# Designing a minibinder against an OsmC family peroxiredoxin

The target is an OsmC family peroxiredoxin from Bacteroidota.

Target sequence: MTATVIYSGKLRTEATHSSGEKIVTDAPKDNKGSGEHFSPTDLVATSLASCFLTIVGIYCQEREIPLSEIRIDVEKIMAANPRRIAQINLGVDFMKNEWDETTRKKIIAAGKACPVAATLEHQVLIEYTFK

Starting minibinder sequence: GKFDADTARRLRVAMRNYLKEIVRRAIKAAMRAAGLPPDPGQEAYLEYEIMEPLDKLIKEIVEELRRIFNEANQ

Structure prediction before any mutation:
Amino acid sequence: MTATVIYSGKLRTEATHSSGEKIVTDAPKDNKGSGEHFSPTDLVATSLASCFLTIVGIYCQEREIPLSEIRIDVEKIMAANPRRIAQINLGVDFMKNEWDETTRKKIIAAGKACPVAATLEHQVLIEYTFK
Amino acid sequence: GKFDADTARRLRVAMRNYLKEIVRRAIKAAMRAAGLPPDPGQEAYLEYEIMEPLDKLIKEIVEELRRIFNEANQ
Repeated sequence: MTATVIYSGKLRTEATHSSGEKIVTDAPKDNKGSGEHFSPTDLVATSLASCFLTIVGIYCQEREIPLSEIRIDVEKIMAANPRRIAQINLGVDFMKNEWDETTRKKIIAAGKACPVAATLEHQVLIEYTFK
Repeated sequence: GKFDADTARRLRVAMRNYLKEIVRRAIKAAMRAAGLPPDPGQEAYLEYEIMEPLDKLIKEIVEELRRIFNEANQ
């Protein structure tokens, strides 16, 4: 069992993970919601960034590569007919991390191969910008 | 419909997915021919290196097709 999700009214949901952690979602303002929390599609788009970073973290840990803060800005682009995520843009800032060119490329390749990207790539255009 | 932004995204996705499948197969075949065992990390890196210029080319092709067909629809 991964999680239980309950409709809380007013287009809001609460998900309780098996660990006990909770996530609240709202419908976005442009789809009849309050927009006070992540929307379900915001969670999908954001999860891509989290997955990228998790795989980068695993890659670096297994190889004893120094890794510090990485920041990713996420842009979700919706389309119609049907309403869906059409594109996710990830602006990746490696901050103070310094790697030689080959190591940097391998880290990026690992992150791009993350499971969420693999799941989404057949339907969603994923674009990366690296600083 | 027209060759709008959403059509362009769908075409880029389709072209990229098709090419990734071909590239993945080529990498595996080349590794087998070299007598190398499967290595998911190396395969992902090789795919990334090969796909980077191809993704750029796909974007350029789709942008050009969009210009051609939108102009033809004047």

Every structure and every judgment about binding here is a computed prediction, with no measurement behind it.

## Contact points on the two binder helices

Round 1 makes the change A44E. Ala44, on binder helix 2, only grazes target Ala109 and Ala113. The variant is inferior by the score, so the starting design remains the reference, the best design so far. Glu44 rests against target Ala113, where a small nonpolar side chain probably offers little compensation for drawing a carboxylate out of water.

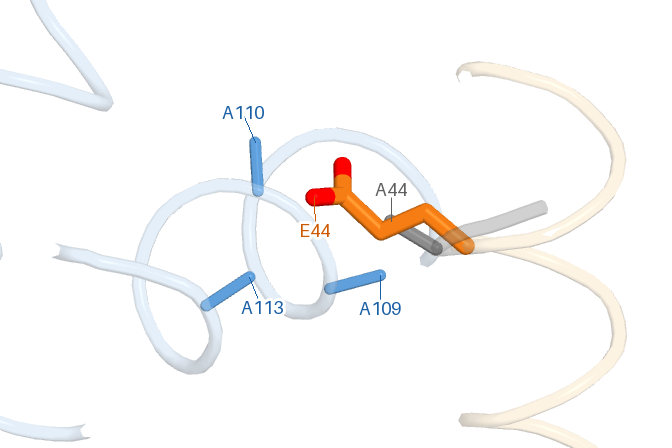
A44E, with the old side chain in gray, the new one in orange and target Ala109, Ala110 and Ala113 in blue. Only one of the repeated predictions is pictured each time, with dashes for its possible hydrogen bonds; the text counts only contacts that most of the models share.

Round 2 tries R9L on helix 1. Binder Arg9 lies against target Ala86, Gln87 and Leu125 and hydrogen-bonds to Gln87. The change is predicted to weaken binding and is dropped. Leu9 cannot be placed reliably, but its shorter, nonpolar side chain plausibly lacks the reach and polar tip that suit arginine to these strands.

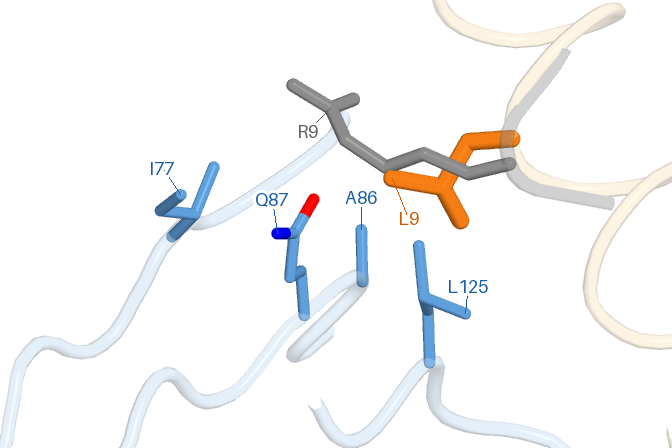
R9L beside target Ile77, Ala86, Gln87 and Leu125.

In round 3, Y48K replaces a helix 2 ring that sits against target Lys105, Ile108, Ala109 and Lys112. The modelled interface deteriorates sharply, and Tyr48 stays. No dependable bound arrangement emerges. A likely cause is repulsion, since the change puts a positive charge between two target lysines.

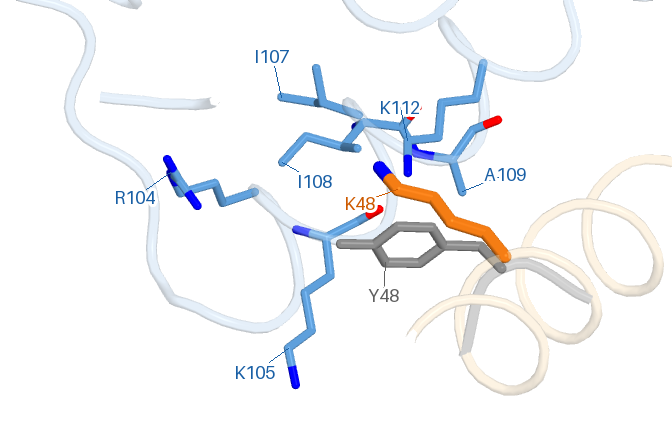
Y48K, overlaid on the earlier design's pose, with target Lys105, Ile108, Ala109 and Lys112.

Round 4 introduces Q42E at a helix 2 position that has no persistent contact with the target. The change is expected to enhance affinity, and the variant becomes the reference. Glu42 has no lasting partner either, and binder Asn17 loses its contact with target His122, so the contacts do not explain the gain.

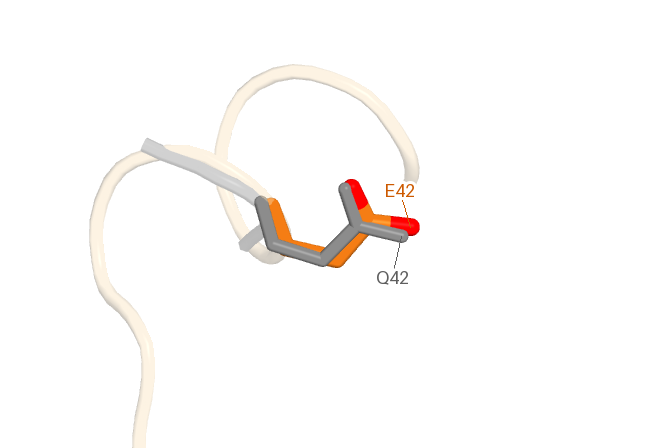
Q42E, with no target residue near enough to be drawn.

Round 5 tests Y48N, removing the binder ring from target Lys105, Ile108, Ala109 and Lys112. Predicted binding is about the same, and the reference keeps Tyr48. Asn48 touches target Ala109 and Lys112 and hydrogen-bonds to the latter, while binder Glu52 loses its salt bridge to that lysine. The new bond may offset the losses, which suggests that an aromatic ring is not essential here.

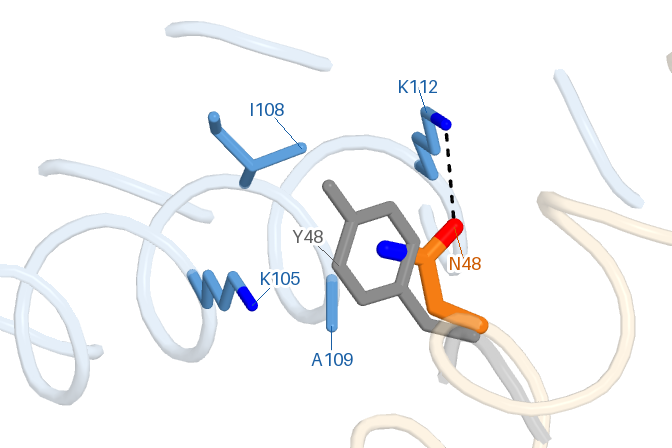
Y48N among target Lys105, Ile108, Ala109 and Lys112.

## Around target Glu121, Lys105 and the strands

Round 6 makes K20Y on helix 1, where binder Lys20 forms a salt bridge with target Glu121. The variant is far inferior by the score and is set aside. Its position on the target is uncertain. Tyrosine cannot supply the positive charge, and its rigid ring may also fit poorly where a flexible chain reached the glutamate.

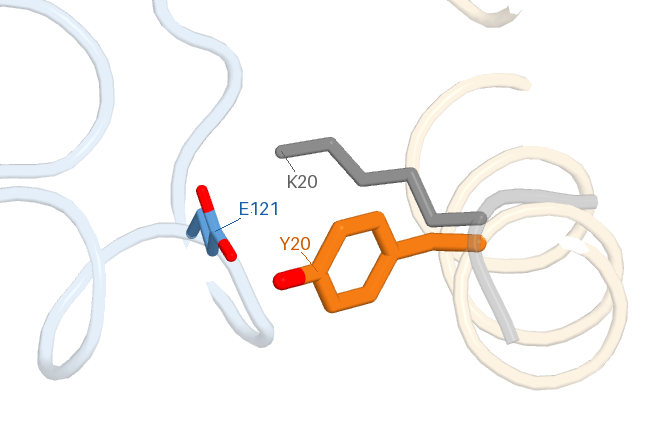
K20Y near target Glu121.

Round 7 reverses a charge on helix 2 with E49R. In the current reference, binder Glu49 makes a salt bridge with target Lys105. The change is expected to reduce affinity and is not kept. Arg49 finds no stable partner, presumably because an attraction to the lysine has become a repulsion.

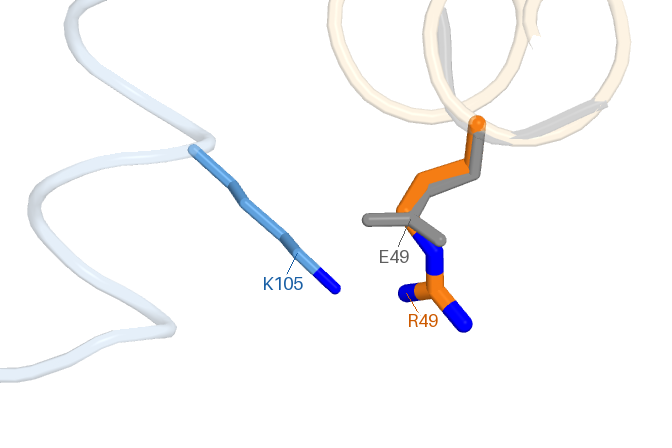
E49R near target Lys105.

Round 8 combines two changes, V13W/Y48E. Binder Val13 nestles against target Gln123 and Leu125, while Tyr48 covers target Lys105, Ile108, Ala109 and Lys112. Together they are predicted to weaken binding greatly, and neither is carried forward. Neither new side chain can be located with confidence. Tryptophan may be too bulky for the valine's space, or glutamate may sit badly beside target Ile108 and Ala109, but the two effects cannot be separated.

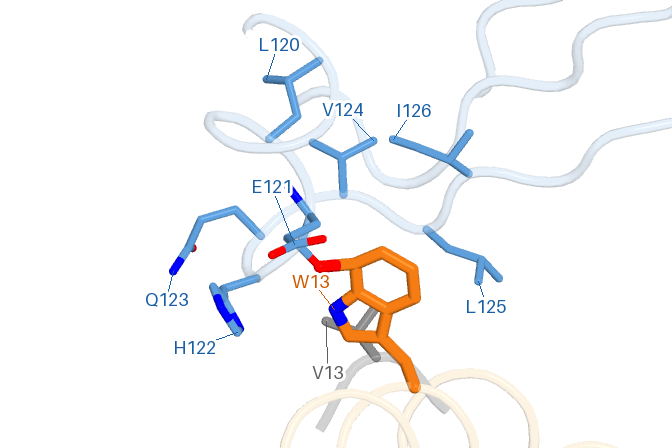
V13W beside the target segment from Leu120 to Ile126.

In round 9 the change is R10K. Arg10, on binder helix 1, lies close to the like charge of target Arg84. The two designs are about level by the score, so Arg10 remains. Lys10 sits near the same arginine, and any repulsion is probably preserved along with the charge.

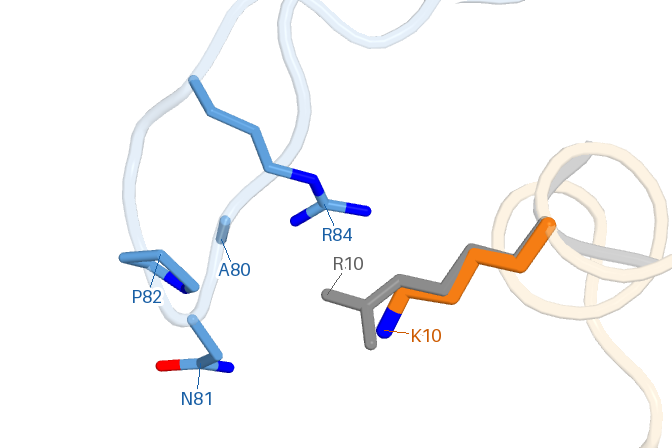
R10K with target Ala80, Asn81, Pro82 and Arg84.

Round 10 applies the same substitution further along helix 1, as R24K. Binder Arg24 forms a salt bridge with target Glu121. The modelled interface deteriorates, and the reference stands. Lys24 holds no steady contact, and binder Asn17 trades its hydrogen bond to the backbone of target Glu121 for packing and a backbone hydrogen bond at target His122. Charge alone seems insufficient at position 24, where the bridge may need arginine's longer reach and broad guanidinium group.

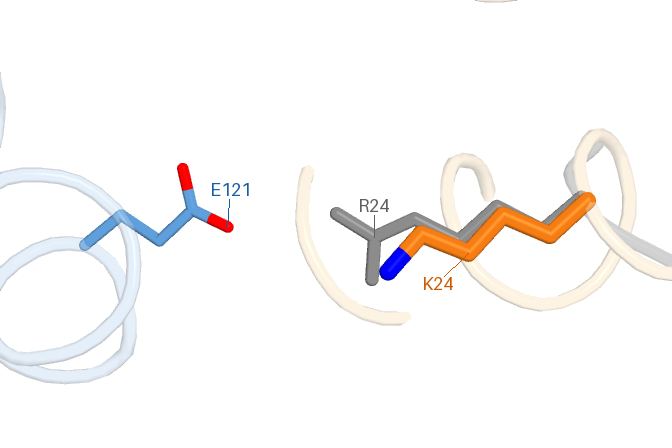
R24K near target Glu121.

Round 11 tries E49S, replacing the binder glutamate that pairs with target Lys105. This is predicted to weaken binding, and Glu49 is retained. Ser49 makes no lasting contact. Elsewhere, binder Glu52 loses its bridge to target Lys112, and binder Arg9 gains a hydrogen bond to target Gln87. Since neutral and positive replacements both fall short, the salt bridge at position 49 itself appears to be useful.

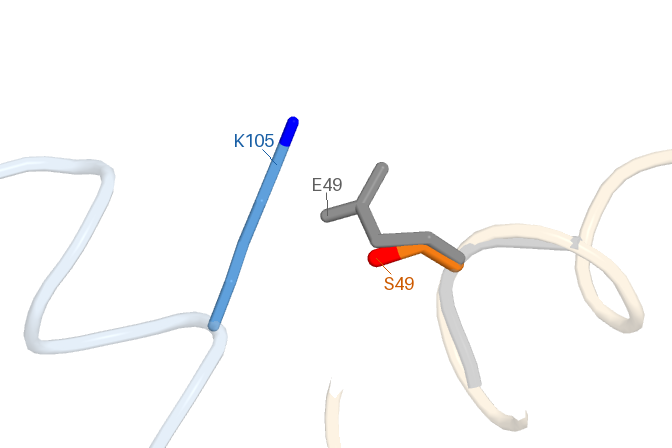
E49S near target Lys105.

## The target's His122 loop and helical face

Round 12 makes N17Q/F69Y. Asn17, on binder helix 1, hydrogen-bonds to the backbone of target Glu121, whereas Phe69 on helix 2 has no regular target contact. The variant is superior by the score, and both changes enter the reference. Gln17 keeps the backbone bond, lies against target Glu121 and His122, and adds a hydrogen bond to His122. Tyr69 remains without a partner. Glutamine's extra methylene may let it fit the loop more closely, although neither change is tested alone and the credit cannot be assigned.

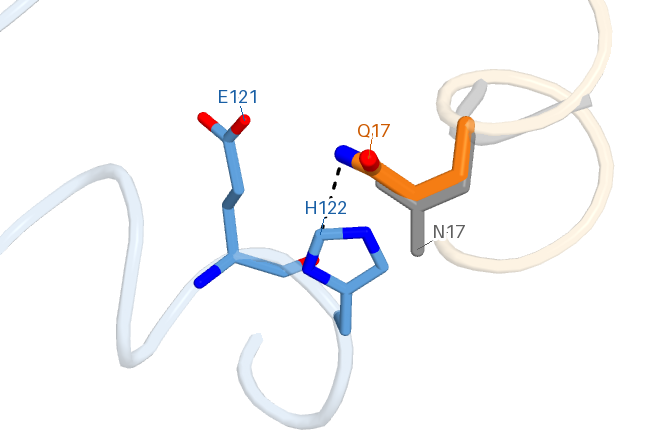
N17Q beside target Glu121 and His122.

Round 13 introduces G41W on helix 2, where binder Gly41 has no consistent contact with the target. The modelled interface improves, and this variant becomes the reference. Trp41 settles against target Ile55, Tyr59, Arg63 and Ala110 and hydrogen-bonds to target Glu62, while binder Gln17 gives up its hydrogen bond to target His122. The indole probably helps by covering a previously unused, partly nonpolar patch while offering its ring NH to a nearby acceptor.

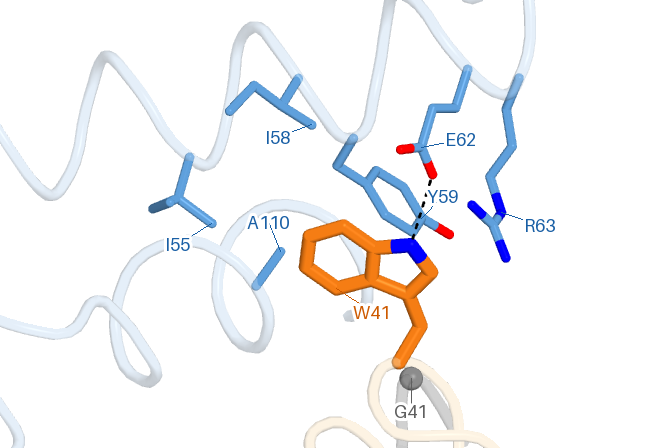
G41W among target Ile55, Ile58, Tyr59, Glu62, Arg63 and Ala110.

Round 14 tests Y45R, one turn along the same helix. Binder Tyr45 leans on target Lys105, Lys106 and Ala109. The change is expected to reduce affinity and is discarded. Arg45 touches only target Lys106, and the bridge from binder Glu49 to target Lys105 disappears. A neutral ring can lie along the hydrocarbon stems of lysines, whereas arginine likely repels their charged ends.

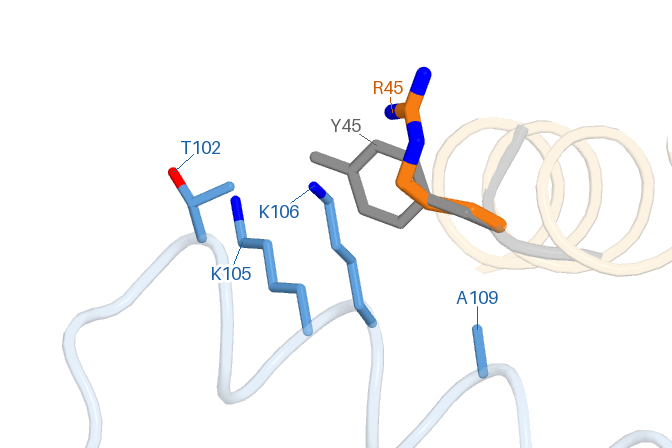
Y45R with target Thr102, Lys105, Lys106 and Ala109.

In round 15, Q17P replaces the binder glutamine that touches target Glu121 and His122 and bonds to the Glu121 backbone. The variant is much inferior by the score, so Gln17 stays. Pro17 retains only the His122 contact, and its neighbors rearrange. Binder Arg16 swaps a hydrogen bond to the backbone of target Ile126 for a salt bridge with target Glu121, binder Val13 picks up target Val124, and binder Arg10 bonds to the backbone of target Asn81. Proline lacks a backbone NH and probably distorts helix 1, a cost that the added contacts do not appear to repay.

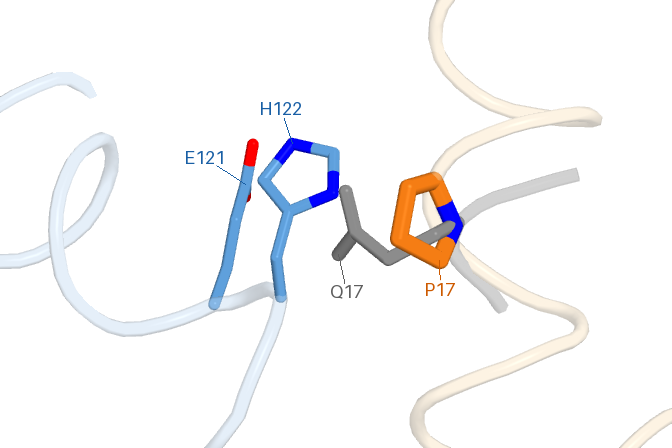
Q17P beside target Glu121 and His122.

## Helix 2 and the amino end of helix 1

Round 16 pairs the changes R10P/W41Y. Binder Arg10 is near target Arg84, and binder Trp41 contacts target Ile55, Tyr59, Arg63 and Ala110 and bonds to Glu62. The pair is predicted to weaken binding and is not adopted. Tyr41 keeps the other contacts but loses Ile55 and the Glu62 bond. Pro10 has no steady partner, binder Asp6 loses its salt bridge to target Arg84, and binder Arg9 slips off target Gln87. The smaller ring, a proline-disturbed helix or both could be responsible.

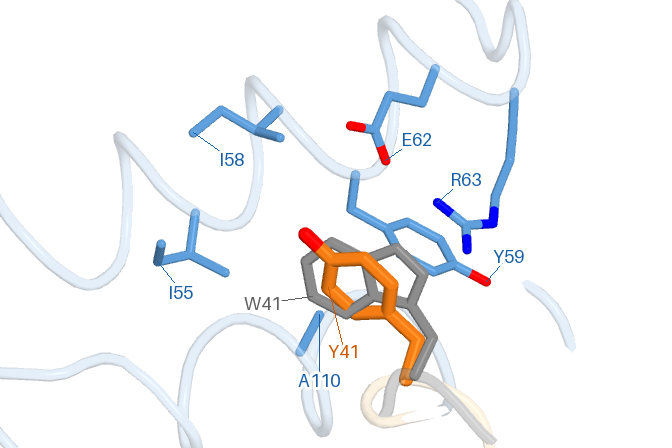
W41Y among target Ile55, Ile58, Tyr59, Glu62, Arg63 and Ala110.

Round 17 makes A44H/E49D. Binder Ala44 lightly brushes target Ala109 and Ala113, and binder Glu49 bridges to target Lys105. The modelled interface deteriorates severely, leaving the reference unchanged. His44 presses on target Ala113, while Asp49 scarcely reaches Lys105. Aspartate may be too short for the bridge and histidine too large for the gap. Both readings fit earlier rounds, but the share of each is unknown.

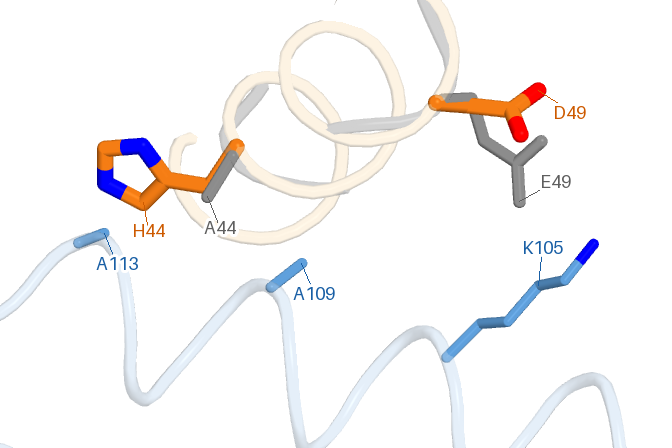
A44H/E49D with target Lys105, Ala109 and Ala113.

Round 18 tries R9E, where binder Arg9 stretches across target Ala86, Gln87 and Leu125. The change is expected to reduce affinity greatly and is rejected. Glu9 touches only Leu125. Binder Arg12 also leaves target Leu125, binder Gln17 loses its bond to the target Glu121 backbone, and binder Glu52 parts from target Lys112. As with leucine, a shorter side chain probably fails to span the site, and the reversed charge may add to the penalty.

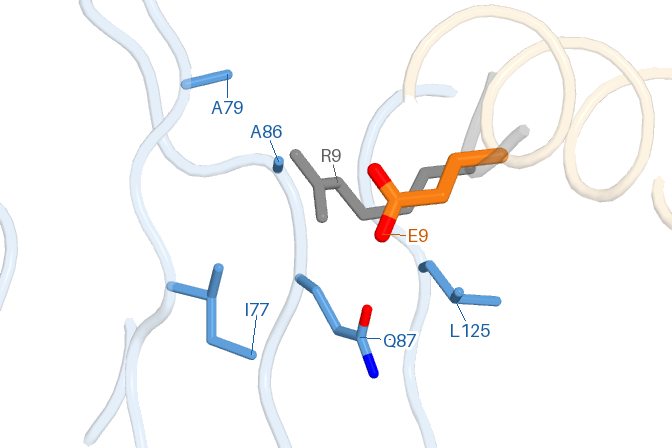
R9E beside target Ile77, Ala79, Ala86, Gln87 and Leu125.

## The interface as a whole

The best design overall is the reference established in round 13, which carries N17Q/G41W/Q42E/F69Y. It is far superior to the starting design by the score, and its interface is predicted with confidence.

Final minibinder sequence: GKFDADTARRLRVAMRQYLKEIVRRAIKAAMRAAGLPPDPWEEAYLEYEIMEPLDKLIKEIVEELRRIYNEANQ

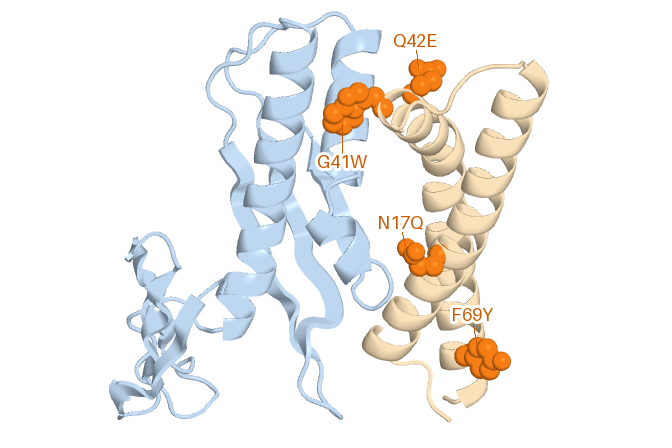
The whole final complex, with the target in pale blue, the binder in pale orange and the side chains that differ from the start as orange spheres.

On binder helix 1, the predictions favor long, mostly basic side chains: arginine at position 9 across target Ala86, Gln87 and Leu125, and lysine at 20 with arginine at 24 facing target Glu121. Compact Val13 and polar Gln17 appear to suit the target's His122 loop, though the support comes partly from paired changes. Binder Asp6 and Arg12 form salt bridges with target Arg84 and Glu127, and binder Arg16 bonds to the backbone of target Ile126, but these positions are untested.

On binder helix 2, the predictions favor tryptophan at 41 for the patch around target Ile55 and Tyr59, and a small residue at 44 opposite the target alanines. The target's Lys105, Lys106 and Lys112 are best met by neutral side chains at binder positions 45 and 48, with tyrosine serving at both and asparagine doing about as well at 48. Beside them, binder Glu49 and the untested Glu52 supply the complementary charge. Glutamate is also favored at binder position 42, for reasons the contacts leave open.

The predictions argue against positive charge at binder positions 45, 48 and 49, proline within helix 1, and probably added bulk at 13 and 44. They also disfavor replacing Arg9 with a shorter residue, removing the charge of Lys20, or shortening a side chain that forms a salt bridge, even when its charge is preserved.